A helical minibinder against a DUF4351 domain-containing protein

The starting design is a 72-residue minibinder that lays two helices against a DUF4351 domain-containing protein from Chroococcales. All structures and outcomes here come from prediction, and none from measurement.

Target sequence: MRTFYPMSNHLQYQRLSQSQQEKMSALSDALSSVLNYGEEGLLIAIQILNNEKGQMRLSAYDLLWEKLDDIGKKKLIKLLLKS

Starting binder: EEEEELEEELDEFFDRMLEKLAEKMKGMSEEEIDKVMEKHGHRIMTFMTRMARGELTIEEAEEELEELLEAL

A model of the two together, with the target as the first chain:
């Protein structure tokens, strides 16, 4: 049985390694920079995030979602689904 | 190790999720997609956030995805 079984009430993704935390910080900076360029910036953001794998990819998309306003969130989903 | 296998399963699920959502929305106009996102966008994002935080097993995530697809 492959379960992600928490032995406590703590969220397990919050225990990213130091290396993963540093990468998330770098991703946050890169995303903030490219999002200044409208839809083309969002396409680049998607490319950046799709270079990640597994938990990191999910966490990176969550980070991108938090940075976008409502209009940007709709554009993100439309771009992911059109490809 | 089991952690690496879980990471691969998360990637495969994420890719499947995007494929299934794209198939479901194939043929929708941009206006129809806008309405879906207004109605369901937060549910999609909450679902991804819970997966990213380890609050869902892959089996639970598959069940939630099927419920979402039926709601669309």
């Amino acid at each position: 049985m492959r379960t992600f079984y928490p032995m406590s009430n703590h969220l397990q993704y919050q225990r990213l390694s130091q290396s993963q935390q540093e990468k998330m910080s770098a991703l946050s900076d890169a995303l903030s920079s490219v999002l200044n360029y409208g839809e083309e910036g969002l396409l680049i953001a998607i490319q950046i995030l799709n270079n990640e794998k597994g938990q990191m990819r999910l966490s990176a998309y969550d980070l991108l979602w938090e940075k976008l306003d409502d209009i940007g969130k709709k554009k993100l989903i439309k771009l992911l689904l059109k490809s | 190790e089991e952690e690496e296998e879980l990471e691969e399963e998360l990637d495969e699920f994420f890719d499947r999720m995007l494929e299934k959502l794209a198939e479901k929305m194939k043929g929708m106009s941009e206006e129809e997609i806008d309405k879906v996102m207004e109605k369901h966008g937060h549910r999609i994002m909450t679902f991804m956030t819970r997966m990213a935080r380890g609050e869902l097993t892959i089996e639970e995530a598959e069940e939630e995805l099927e419920e979402l697809l039926e709601a669309l």

The binder's first helix runs from the target's K53–G54 loop, past R57, L58 and Y61, to L80 and L81. Its second helix meets the target's L58, D62 and W65 and the stretch from K74 to K78. This design serves as the current lead until a mutant improves on it.

1. D11E lengthens a binder aspartate that touches the target's K53, hydrogen-bonds to the G54 backbone and forms a salt bridge with R57. The mutant is predicted to be worse than the current lead and is dropped. It has no reliable pose. Since the charge is unchanged, the site probably depends on the short reach of aspartate.

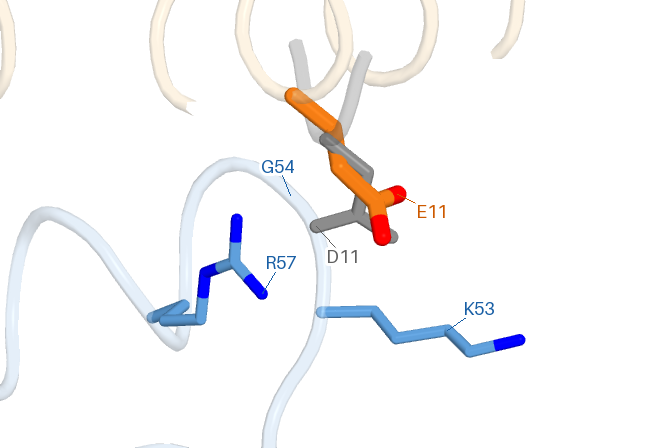
D11E beside the target's K53, G54 and R57, with the old side chain gray, the new one orange and target residues blue. Dashes in these pictures mark polar contacts in a single prediction; only those that persist from model to model count as bonds in the text.

2. M45N puts a small amide in place of a binder methionine resting on the target's W65. Predicted binding is on par with the current lead, which stays. The asparagine touches W65 and hydrogen-bonds to it, but the binder shifts, and its L18 and A22 leave the target's L80 and L81. The gain and losses may cancel.

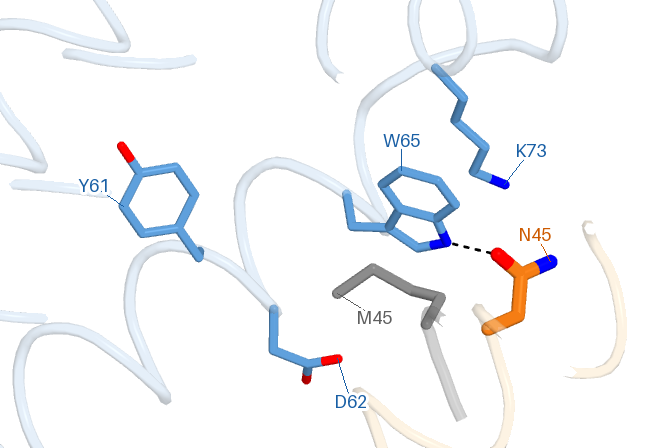
M45N with the target's Y61, D62, W65 and K73.

3. E30V replaces a binder glutamate that only grazes the target's K78. The mutant is expected to engage the target less strongly than the current lead and is set aside. No dependable pose emerges, which so faint a contact hardly explains. Valine may cost some attraction to the lysine, and it also suits helices less well.

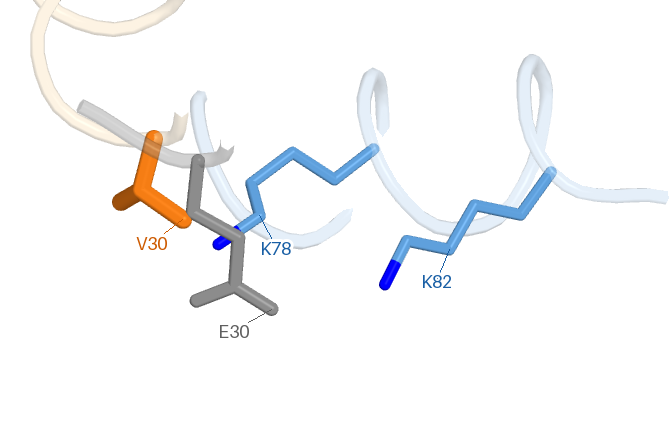
E30V with the target's K78 and K82.

4. D11Y puts an aromatic ring where the binder's aspartate meets the target's K53, G54 and R57. Relative to the current lead, it is predicted to bind worse and is discarded. The pose is again uncertain. Tyrosine cannot form the salt bridge, and together with D11E it suggests a need for a side chain both short and acidic.

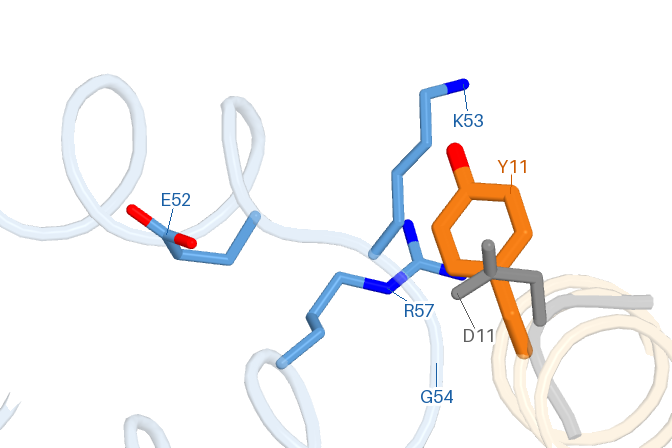
D11Y laid onto the earlier design's pose, with the target's E52, K53, G54 and R57.

5. T46G removes a side chain on the binder's second helix that has no lasting target contact. Modelled recognition is better, and the mutant becomes the current lead. Glycine makes no contact either, but the binder's M45 now reaches the target's I77, and its M48 reaches L58. Losing the branched threonine may let these neighbors settle closer.

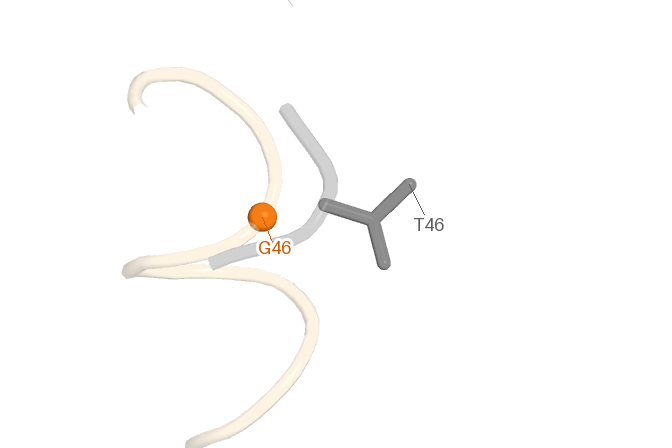
T46G, with no target residue near enough to draw.

6. M37Q exchanges a binder methionine lying on the target's I77 for a polar residue of similar length. This gives a computed equivalent of the current lead and is not kept. Glutamine touches the target's K74 and I77, and the binder's H42 gains W65, while its T49 loses a hydrogen bond to D62. The position apparently tolerates some polarity.

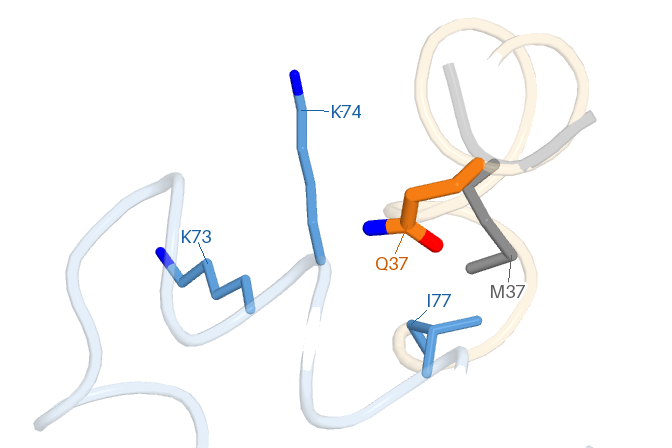
M37Q with the target's K73, K74 and I77.

7. G46H, M51I and R53A arrive together. The binder's G46 has no regular partner, M51 rests on the target's L58, and R53 touches the target's Q12 and forms salt bridges with D62 and E66. The prediction is far worse than for the current lead, which stands. No trustworthy pose remains. Lost salt bridges, crowding at position 46 and branching at 51 are all plausible causes, and none is isolated.

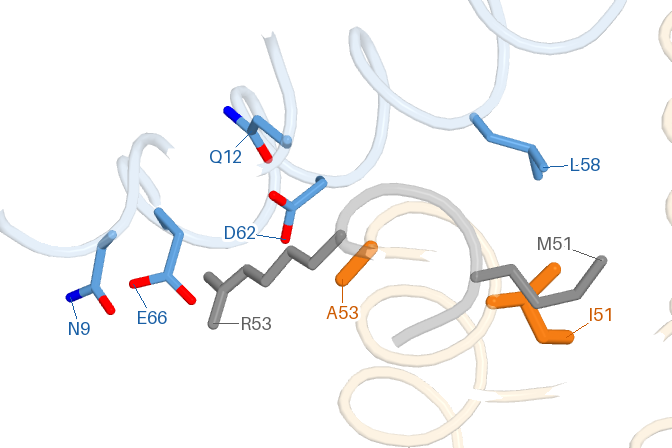
R53A and M51I laid onto the earlier design's pose, with the target's N9, Q12, L58, D62 and E66.

8. E7D shortens a binder glutamate that touches the target's G54 and Q55 and hydrogen-bonds to the Q55 backbone. Binding is predicted to be tighter, making this the current lead. Aspartate keeps the G54 contact and the hydrogen bond but no longer packs against Q55. No new contact explains the gain, though a less flexible side chain may hold that bond at lower cost.

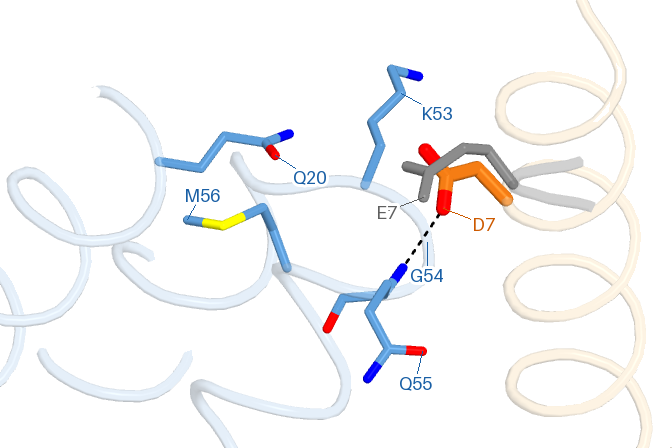
E7D with the target's Q20, K53, G54, Q55 and M56.

9. M37L and T49S alter the binder's second helix, where M37 now lies against the target's K74, I77 and K78, and T49 against D62 and W65. The mutant is expected to engage the target more strongly and takes over as the current lead. Leucine keeps all three partners, while serine gives up W65 and hydrogen-bonds to D62. The binder's E38 gains a salt bridge with the target's K74 and its H42 reaches K73, although its M48 leaves L58. Better polar pairing may account for the gain, but neither replacement can be credited alone.

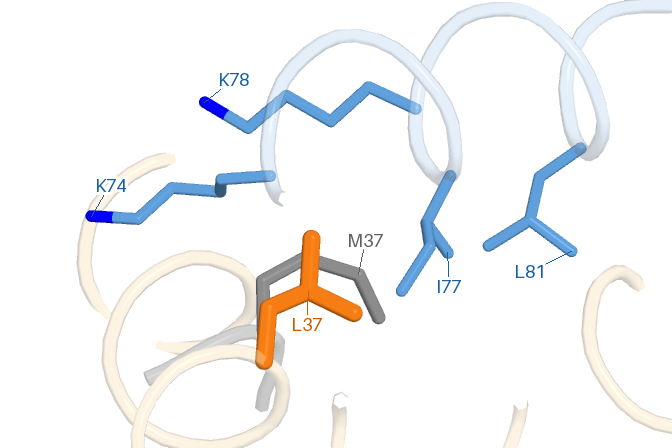
M37L with the target's K74, I77, K78 and L81.

10. D34Q and L37Y change the binder aspartate paired with the target's K78 and the leucine covering K74, I77 and K78. Relative to the current lead, the mutant is predicted to bind worse and is not retained. Glutamine hydrogen-bonds to the target's K74, while tyrosine bonds to D70 and touches K73, K74 and I77. The binder's A22 and M48 regain contacts, but the salt bridges from positions 34 and 38 disappear, as do the contacts of H42. Neutral hydrogen bonds may be poor substitutes for charge pairs beside these lysines.

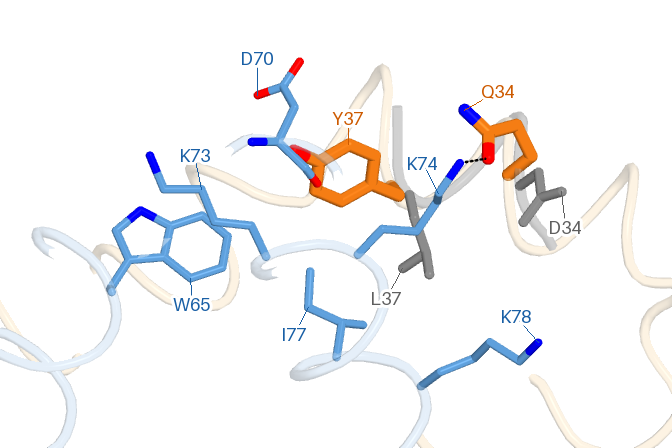
L37Y and D34Q with the target's W65, D70, K73, K74, I77 and K78.

11. L10Q and F14Q make two hydrophobic binder residues polar. L10 sits on the target's G54, Q55 and L58, and F14 on R57 and Y61. Computed recognition is far poorer, so the current lead holds. The binder shifts: Q10 has no stable partner, and Q14 moves onto the target's G54, Q55 and L58, hydrogen-bonding to Q55. The binder's D7 loses its grip on the target, and its D11 trades the G54 backbone for that of Q55. The nonpolar pair probably holds the first helix in register, although their separate roles are untested.

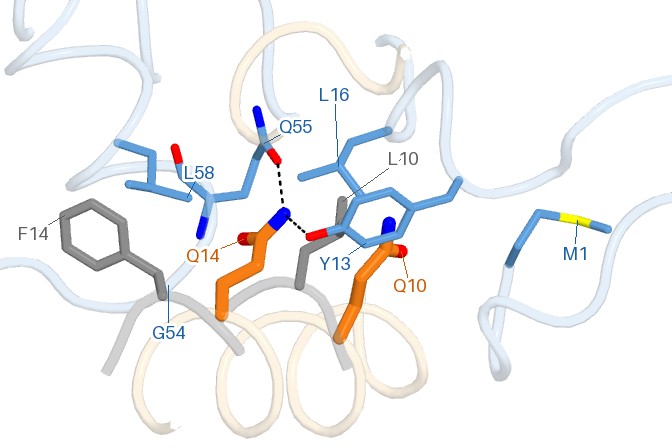
F14Q and L10Q, with the old binder laid onto the new pose, and the target's M1, Y13, L16, G54, Q55 and L58.

12. E1S changes the binder's first residue, which has no persistent target contact. The replacement gives a better predicted binder and is adopted into the current lead. Serine also stays clear of the target, so the contacts offer no explanation.

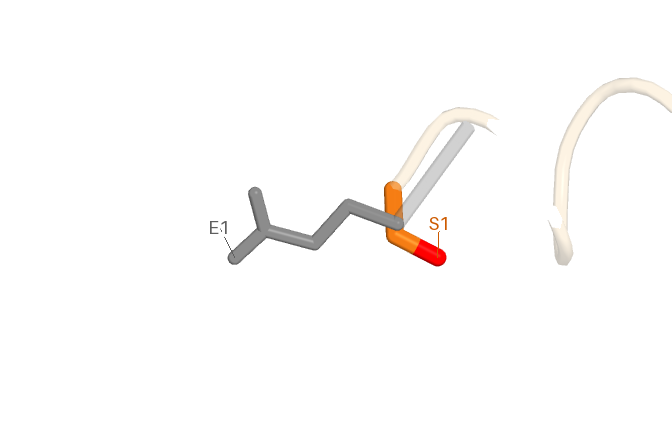
E1S, with the old binder laid onto the new pose and no target residue within drawing range.

13. E8R, M48V and L72I are combined. Of the old binder residues, only M48 consistently touches the target, at L58. The mutant is predicted to be better and becomes the current lead. Valine keeps the L58 contact, while R8 and I72 remain off the interface. A compact side chain may suit L58, or the altered surface charge may help, but the effects cannot be separated.

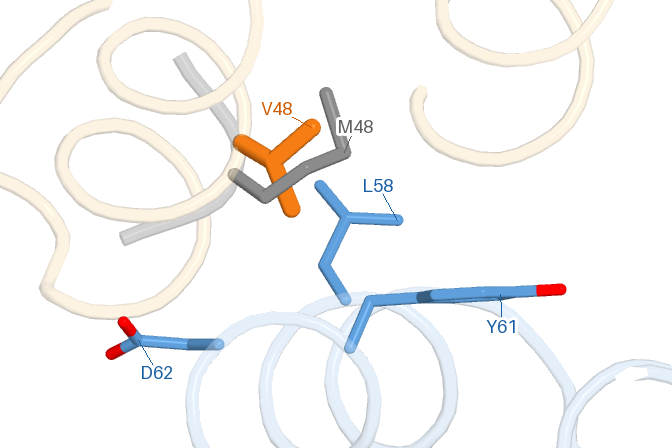
M48V with the target's L58, Y61 and D62.

14. M17L, E19R and M51L change two binder positions without regular target contacts and the methionine at 51, which touches the target's L58. Expected binding is on par with the current lead, and the replacements are left behind. Leucine 51 still meets L58, and positions 17 and 19 remain free. The binder's H42 picks up the target's K73 while its M45 loses Y61, possibly an even trade.

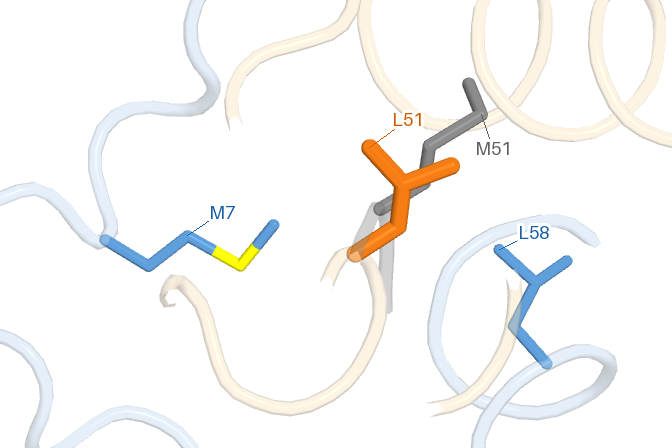
M51L with the target's M7 and L58.

15. G54S adds a side chain to a binder loop residue with no sustained target contact. The mutant is modelled to engage the target about as strongly as the current lead, which is kept. Serine just brushes the target's R15, probably too lightly to matter.

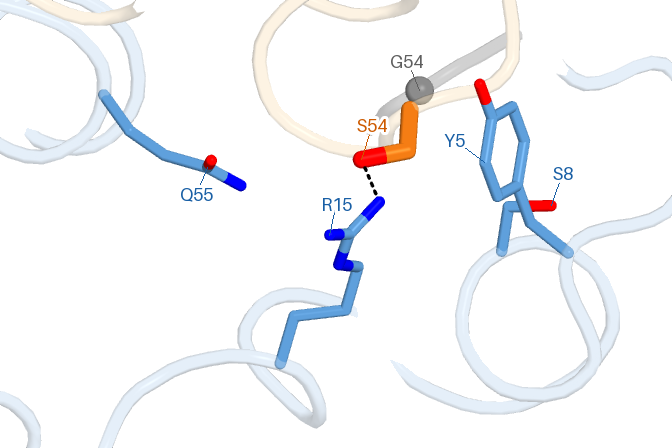
The binder's G54S with the target's Y5, S8, R15 and Q55.

16. M17L, M51L and G54S are joined in the binder. Among the old residues only M51 has a steady partner, the target's L58. Relative to the current lead, the mutant is predicted to bind about the same and is not carried forward. Leucine 51 preserves that contact, positions 17 and 54 add none, and the binder's M45 again loses the target's Y61. Leucine seems an adequate stand-in for methionine here.

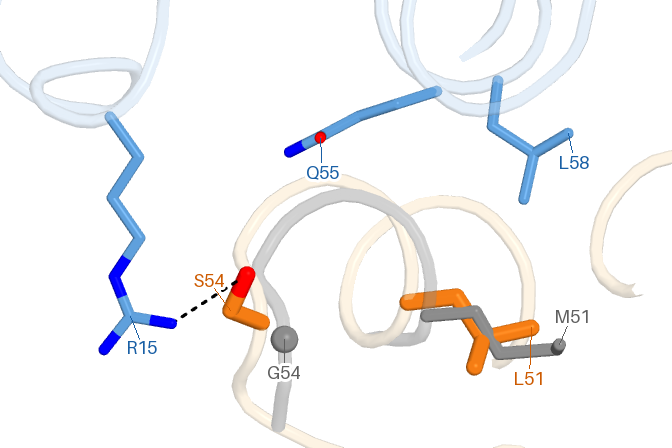
The binder's G54S and M51L with the target's R15, Q55 and L58.

The best design is mutant 13, carrying E1S, E7D, E8R, M37L, T46G, M48V, T49S and L72I. It is predicted to be far better than the start, with a confidently modelled interface.

Final binder: SEEEELDRELDEFFDRMLEKLAEKMKGMSEEEIDKVLEKHGHRIMGFVSRMARGELTIEEAEEELEELLEAI

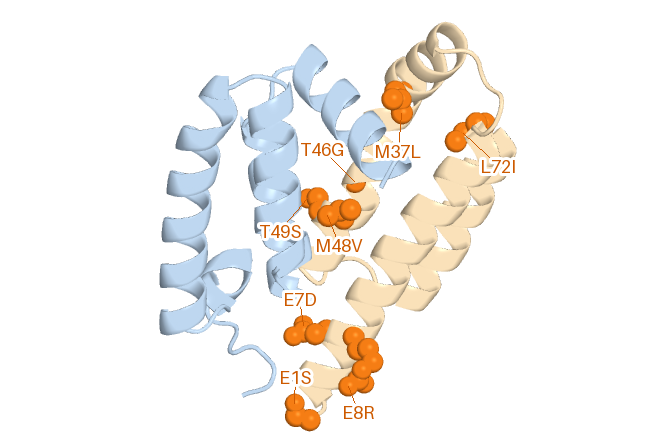
The final complex, with the target pale blue, the binder pale orange and side chains that differ from the start shown as orange spheres.

For this target, the predictions favor a nonpolar center bordered by charge pairs. On the binder's first helix, L10 and F14 cover the target surface around L58 and Y61, while the short acids D7 and D11 hold the backbone of the target's Q55 and G54. The binder's D11 and D15 pair with the target's R57.

On the second helix, the favored design places hydrophobic residues at 48 and 51 against the target's L58, methionine at 45 against Y61, W65 and I77, leucine at 37 against I77, and glycine at 46. The binder's E30, D34 and E38 meet the target's K78 and K74, and its S49 and R53 meet D62.

The predictions argue against enlarging the binder's D11, putting valine at 30, or making positions 10 and 14 polar together. Removing the charge at 34 or 53 and adding a ring at 37 or 46 also call for caution, though these replacements fare poorly in combinations and are never tested alone.